# Substitutions in a minibinder against a Rhodospirillales thioesterase

The target was a thioesterase from Rhodospirillales, possibly a single domain of the full protein. The site lay mainly across its β-strands and an adjoining loop, where hydrophobic side chains sat among charged ones.

Target sequence: MSQPMNEQSPTIDTTRAETFRHWTPVTLRFSDQDSMGHINNVSYGAFVEAGRNAFVTQYLKPDTHPGIDFVLARVTIDFRAEMHYPGTIDVGTCIKRIGNSSITIGTGIFKDGVLHATAESTNVFIDLGTRKSCPVPADIRSELERLLIEAAGV

The starting minibinder, 93 residues long: GRTLEDFTDEEKFDILKAAIQDALDEPDPALMKYAVVQALKALVNYFGNEEAAEIVAEVAEKAKEMDADDFRKYAREQAEKIYAIIEEQIRRQ

Predicted starting complex, target first:
Amino acid sequence: MSQPMNEQSPTIDTTRAETFRHWTPVTLRFSDQDSMGHINNVSYGAFVEAGRNAFVTQYLKPDTHPGIDFVLARVTIDFRAEMHYPGTIDVGTCIKRIGNSSITIGTGIFKDGVLHATAESTNVFIDLGTRKSCPVPADIRSELERLLIEAAGV
Amino acid sequence: GRTLEDFTDEEKFDILKAAIQDALDEPDPALMKYAVVQALKALVNYFGNEEAAEIVAEVAEKAKEMDADDFRKYAREQAEKIYAIIEEQIRRQ
């Protein structure tokens, strides 16, 4: 009949615009197109990076956290619908997981309310003096935990 | 932003191991299984080792069928095997 209920984490659904509280507008450029008239897959990486950087730099700043940096270890992008120039896209960014030294960031790319791509990235906090991973700074962790709860509550 | 390209192979290895350890320590069973597989893939993708990649593929298959406590123990053991392979690869360079 039915399968037993799986014990699953709260899944943060990056396909839904309601999941995101952080939004980065990006204006598409003619040069973002490939020869087929679609937005180039390489350009999606730049859009994801823009959202991620805007999100992280709200919390990780050189003057409050000198010598700590944020390194991208992995990013995956799922292309969901072809996108065309011109226009402005809305890049949503959220937190999906917080480890001791790493975090997982979710991204949704929307144009005029239509989902075009989702992404997930794993980033590691680094002490630049040792050039090794370091714990997420306590003040940043507190803010990210709040954001994680908000995203999960949608 | 900063990527692993700015780091030596030994530094990359240490950074990627930290991500794997965080994934293994994740308390949510489904998220732990997913995060472990993704973190192991990241390590192997950067170093391009075929033997290690085969181990990661097996770990990914086991994640589908093992209960979480058994998987965590299994995955930790497989991660150590992968670390030994990658350490040897780095040493030979």

The binder met the site with its N-terminal loop and first two helices. Nothing was measured in the lab: all structures and outcomes were computed. Each candidate was compared with the parent sequence, meaning the best design up to that point.

## Arg2→Glu + Gln38→Ile

Binder Arg2 lay against target Val71, formed a salt bridge with Asp69 and made a backbone hydrogen bond to Leu72. Binder Gln38 hydrogen-bonded to target Arg74. With both replaced, predicted binding was maintained, and the parent stayed.

Glu2 put like charge beside Asp69 but paired its backbone with target Phe70 and Leu72, while Ile38 rested against Arg74. Backbone pairing may matter more at position 2 than charge.

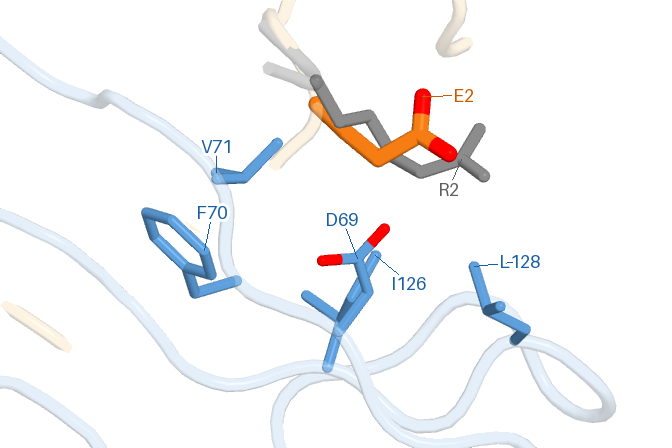
Arg2→Glu is shown near target Asp69, Phe70 and Val71, with the old side chain gray, the new one orange and target residues blue. Only one of the repeated predictions is pictured each time, with dashes for its possible hydrogen bonds; the description keeps to bonds found in a majority of the models.

## Ala19→Glu + Ala35→Lys

Binder Ala19, in helix 1, grazed target Ser102 and Val124; Ala35, in helix 2, grazed Arg97. The prediction was for much weaker binding.

No reliable pose emerged. Long, charged side chains may not have fitted where alanines had, though either could have been responsible.

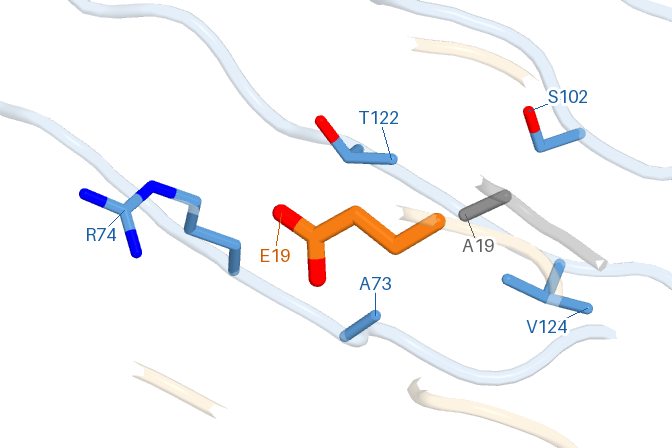
Ala19→Glu is shown with target Ser102, Thr122 and Val124.

## Asp22→Tyr + Gln38→Tyr

Binder Asp22, in helix 1, sat against target Gly99 and Asn100, hydrogen-bonding to the backbone of residues 100–102 and to both serine side chains there. Gln38 bonded to target Arg74. The computed verdict was a large loss.

The binder could not be placed with confidence. Tyrosine probably could not mimic a compact carboxylate gathering a loop's hydrogen-bond donors, although Tyr38 may have contributed.

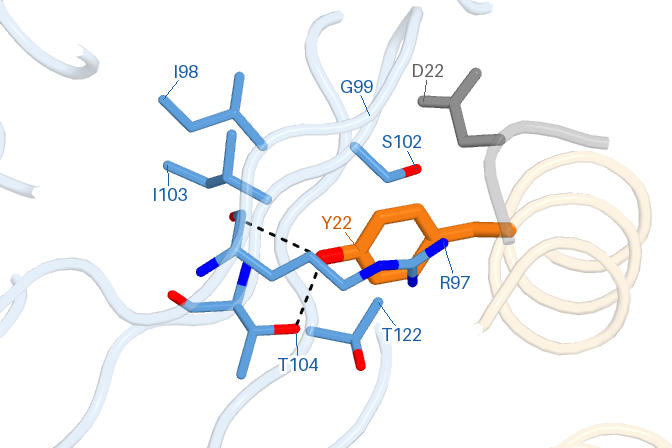
Asp22→Tyr is shown with target Arg97, Gly99 and Ser102.

## Thr3→Ser + Gln38→Glu

Binder Thr3 brushed target Val71 and Leu72, and Gln38 had its hydrogen bond to Arg74. With this pair applied, binding was predicted to improve, and the candidate became the parent.

Glu38 formed a salt bridge with Arg74, while Ser3 only brushed Val71. The N-terminus also engaged further: binder Gly1 made a backbone hydrogen bond to target Asp69, and Arg2 added backbone pairing with Phe70 and contact with Leu128. Either the charge pair or the better-seated loop could explain the gain.

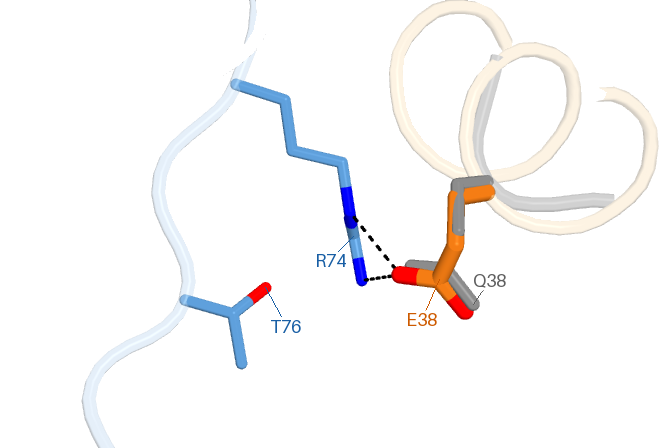
Gln38→Glu is shown with target Arg74 and Thr76.

## Ala39→Asn

Binder Ala39, in helix 2, had no consistent contact with the target. The prediction for asparagine was stronger binding, and it was carried forward.

Asn39 made only glancing contact with target Arg74 and Thr122. Binder Glu38 lost its salt bridge, but binder Lys41 no longer held its positive charge close to Arg74. Relief of that repulsion may have helped, though the contacts offered no firm explanation.

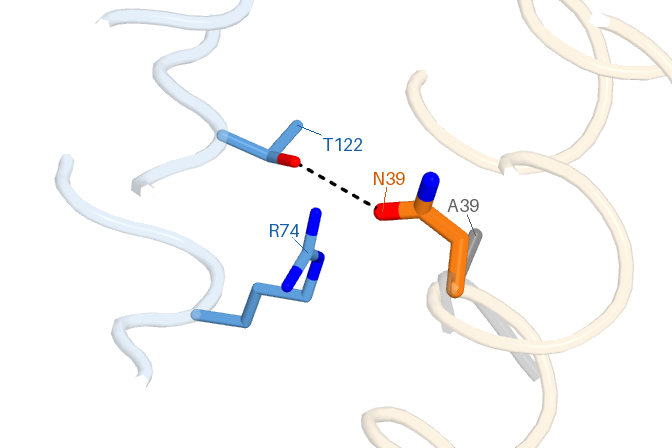
Ala39→Asn is shown with target Arg74 and Thr122.

## Asn39→Gln

Binder Asn39, lightly touching target Arg74 and Thr122, was lengthened by a methylene. The computed verdict was neutral, so asparagine stayed.

Gln39 also brushed target Ala73. The position apparently had room for either amide.

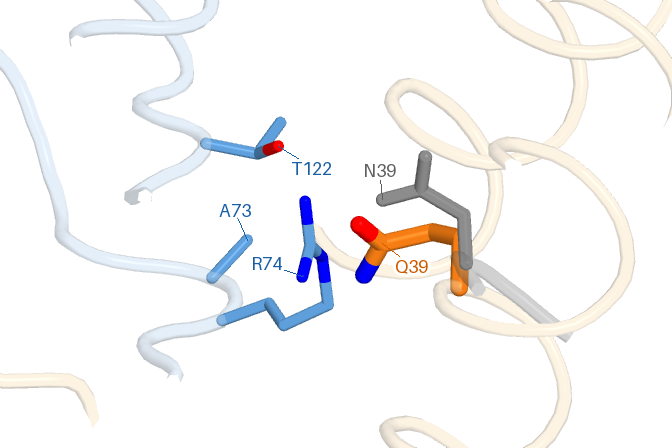
Asn39→Gln is shown with target Ala73, Arg74 and Thr122.

## Asp22→Trp

Binder Asp22 still held the backbone of target residues 100–102 and the Ser102 hydroxyl. With tryptophan there, predicted binding fell sharply.

Trp22 lay against target Asn100, Ser101 and Pro135, with a backbone hydrogen bond to Asn100, and the pose shifted. Glu38 regained its salt bridge, but binder Leu16, Ala30 and Tyr34 lost their packing on target Ala73, Pro10 and Glu120, respectively. The indole seemingly could not replace the carboxylate's network.

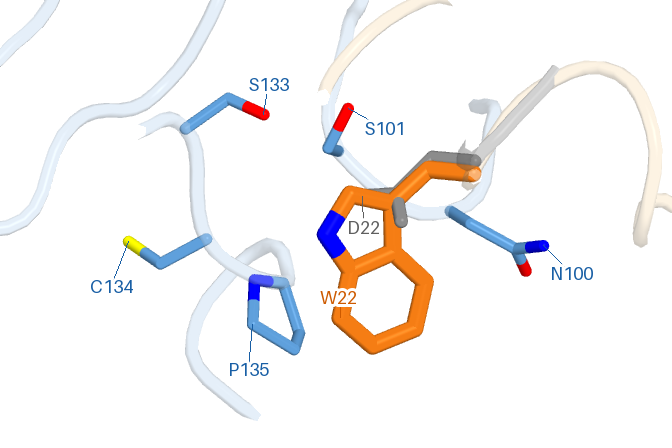
Asp22→Trp is shown with target Asn100, Ser101 and Pro135, the old binder superposed on the new pose.

## Glu11→Tyr + Tyr34→Asn

Binder Glu11 formed a salt bridge with target Arg131. Binder Tyr34 lay against target Gln8 and Glu120, hydrogen-bonding to the latter. The predicted call was a steep drop in binding.

Tyr11 touched Arg131 without pairing its charge, and binder Asp6 and Phe7 lost hold of that arginine. Asn34 kept the hydrogen bond but not the packing. Binder Gly1 also let go of target Asp69, and a new bond from Asn39 to target Arg74 evidently did not compensate. Either substitution could have been costly.

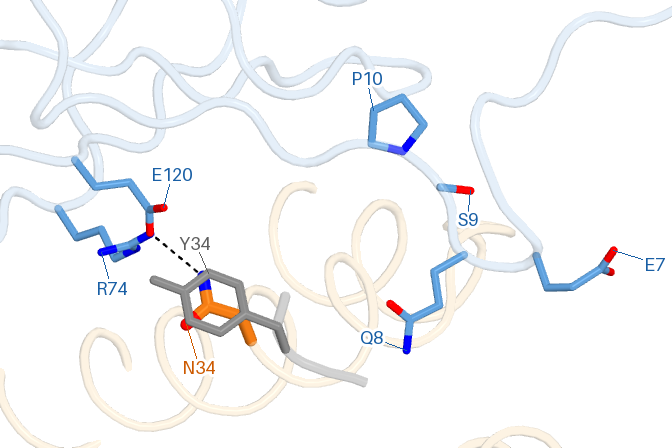
Tyr34→Asn is shown with target Gln8, Pro10 and Glu120.

## Asp22→Gly

This substitution removed the binder side chain that bonded to the target's Asn100–Ser102 loop. The computed verdict was a heavy loss.

Gly22 made only a backbone hydrogen bond to target Arg97, and binder Ala30 and Tyr34 again lost packing. Since both removing and enlarging the side chain hurt, the aspartate's own hydrogen bonds were probably what counted.

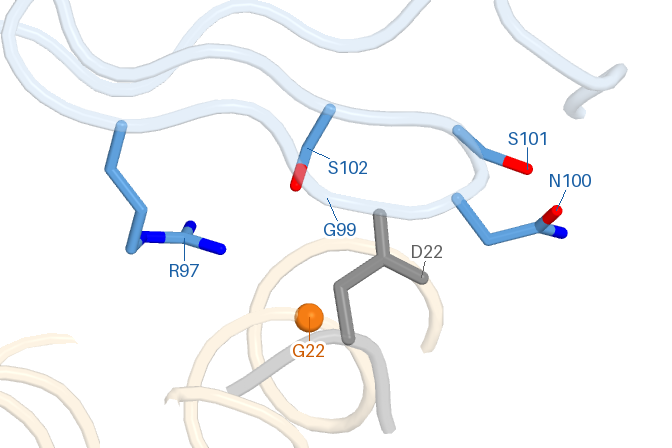
Asp22→Gly is shown with target Arg97 and the Gly99–Ser102 loop.

## Gly1→Asn

Binder Gly1 made a backbone hydrogen bond to target Asp69. With asparagine in its place, binding was predicted to weaken.

Asn1 kept that bond and added contact with target Asn53, so the contacts did not explain the loss.

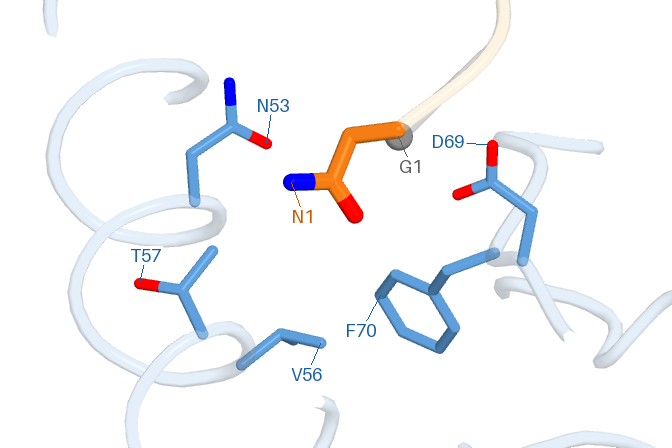
Gly1→Asn is shown with target Asn53, Asp69 and Phe70.

## Phe7→Pro + Ala42→Arg

Binder Phe7 nestled among target Val71, Ile126 and Arg131, and Ala42 rested on Arg74. The prediction was for greatly reduced binding.

No dependable pose was found. Proline would have removed an aromatic ring from a hydrophobic patch, and arginine would have brought like charge toward Arg74; either might have sufficed.

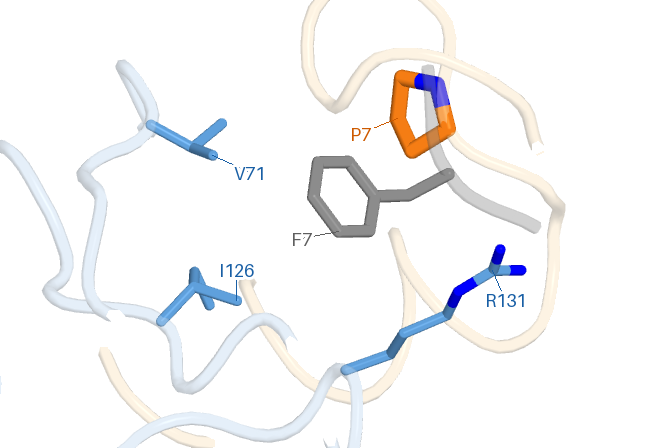
Phe7→Pro is shown with target Val71, Ile126 and Arg131.

## Asp6→Glu + Glu38→Gln

Binder Asp6 made a backbone hydrogen bond to target Arg131, and Glu38 lay against Arg74. The computed verdict was no real change, and the parent was retained.

Both contacts survived, and binder Asp14 gained a hydrogen bond to target Ser133. Negative charge at position 38 therefore looked dispensable in this background.

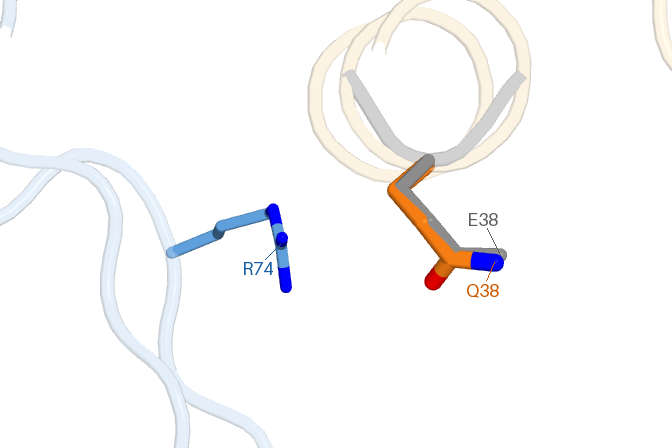
Glu38→Gln is shown with target Arg74.

## Gly1→Arg + Glu26→Lys

Binder Gly1 bonded through its backbone to target Asp69, and Glu26 lay against Arg97. With both made basic, predicted binding was far weaker.

The model settled on no trustworthy pose. Lys26 may have been repelled by Arg97, but position 1 had already proved sensitive to gaining a side chain.

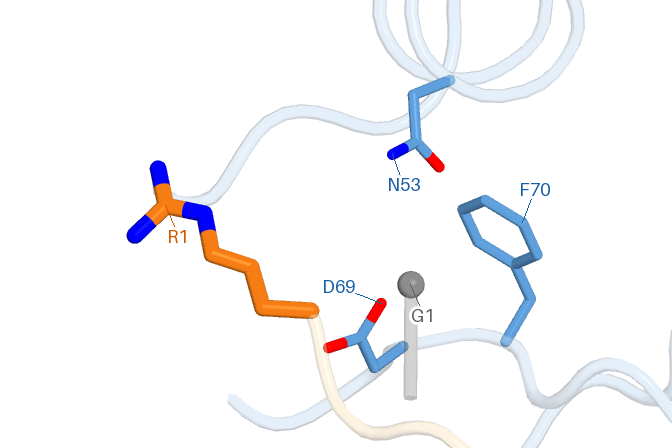
Gly1→Arg is shown with target Asn53, Asp69 and Phe70, the variant superposed on the earlier design's pose.

## Asp22→Glu + Ala42→Ser

Binder Asp22 gripped the target's Asn100–Ser102 loop, while Ala42 rested on Arg74. The predicted call was a major reduction in binding.

Glu22 still reached the Asn100 backbone and made a backbone hydrogen bond to target Arg97, but lost Ser101 and Ser102. Ser42 kept its packing and added a bond to the backbone of target Ala73. Glutamate's extra length was the likelier cause, though it was not tested alone.

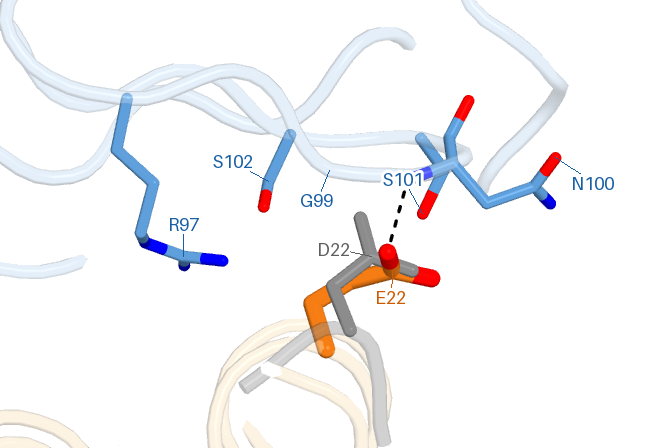
Asp22→Glu is shown with target Arg97 and the Gly99–Ser102 loop.

## Asp22→Gln + Glu38→Tyr

Binder Asp22 hydrogen-bonded into that same target loop, and Glu38 touched Arg74. The computed verdict was a severe loss.

The binding mode was left uncertain. A longer, uncharged residue at 22 plausibly broke the network, but Tyr38 had now appeared in both this and an earlier candidate without a reliable pose, and could not be cleared.

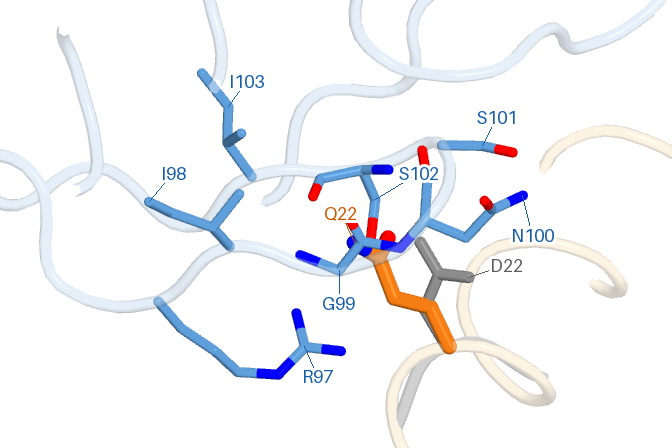
Asp22→Gln is shown with target Arg97 through Ile103, the variant superposed on the earlier design's pose.

## Leu4→Arg

Binder Leu4, in the N-terminal loop, lay against target Val71. With arginine there, binding was predicted to be much poorer.

Arg4 still touched Val71, but binder Arg2 lost its backbone pairing with target Phe70 and its contact with Leu128. Leucine's hydrophobic fit probably helped seat the whole loop.

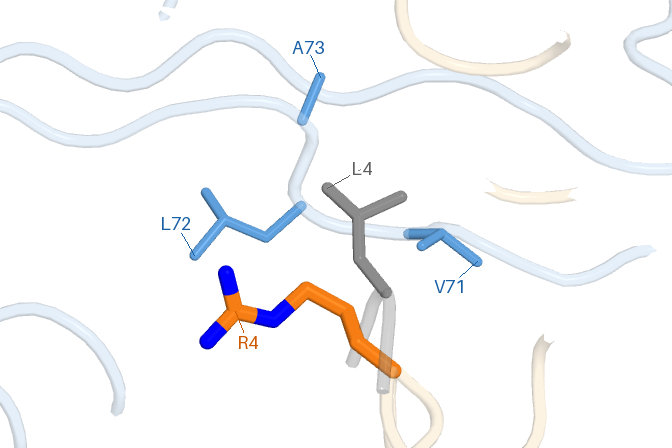
Leu4→Arg is shown with target Val71, Leu72 and Ala73.

## The final design and what this target wants

The best design carried Thr3→Ser + Gln38→Glu + Ala39→Asn. Its interface was modelled with confidence, and its predicted binding was far better than the starting design's.

Final sequence: GRSLEDFTDEEKFDILKAAIQDALDEPDPALMKYAVVENLKALVNYFGNEEAAEIVAEVAEKAKEMDADDFRKYAREQAEKIYAIIEEQIRRQ

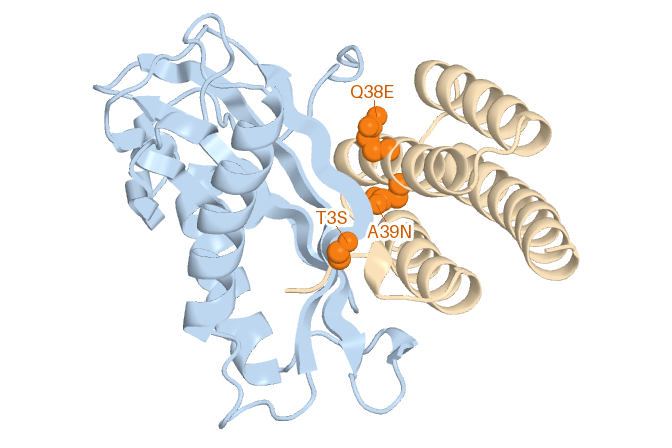
The final complex is shown with the target pale blue, the binder pale orange and the side chains that differ from the start as orange spheres.

The predictions favored, most clearly, aspartate at binder position 22, bonded into the target's Asn100–Ser102 loop. Every candidate that replaced it fared much worse. They also favored an N-terminal loop paired by its backbone with target Asp69–Leu72, with glycine at 1 and hydrophobic leucine at 4. Binder Phe7 and Ile15 covered the target's Val71, Val124 and Ile126 patch, Glu11 paired with target Arg131, and Tyr34 met target Glu120. These looked worth keeping, although Ile15 was never varied and the others changed only in pairs.

Near target Arg74 there was more latitude: glutamate or glutamine served at binder 38, and an amide beat alanine at 39. On evidence from paired substitutions only, the predictions argued against long charged residues at 19 and 35, tyrosine at 38, and positive charge at 26 or 42, which faced the target's arginines.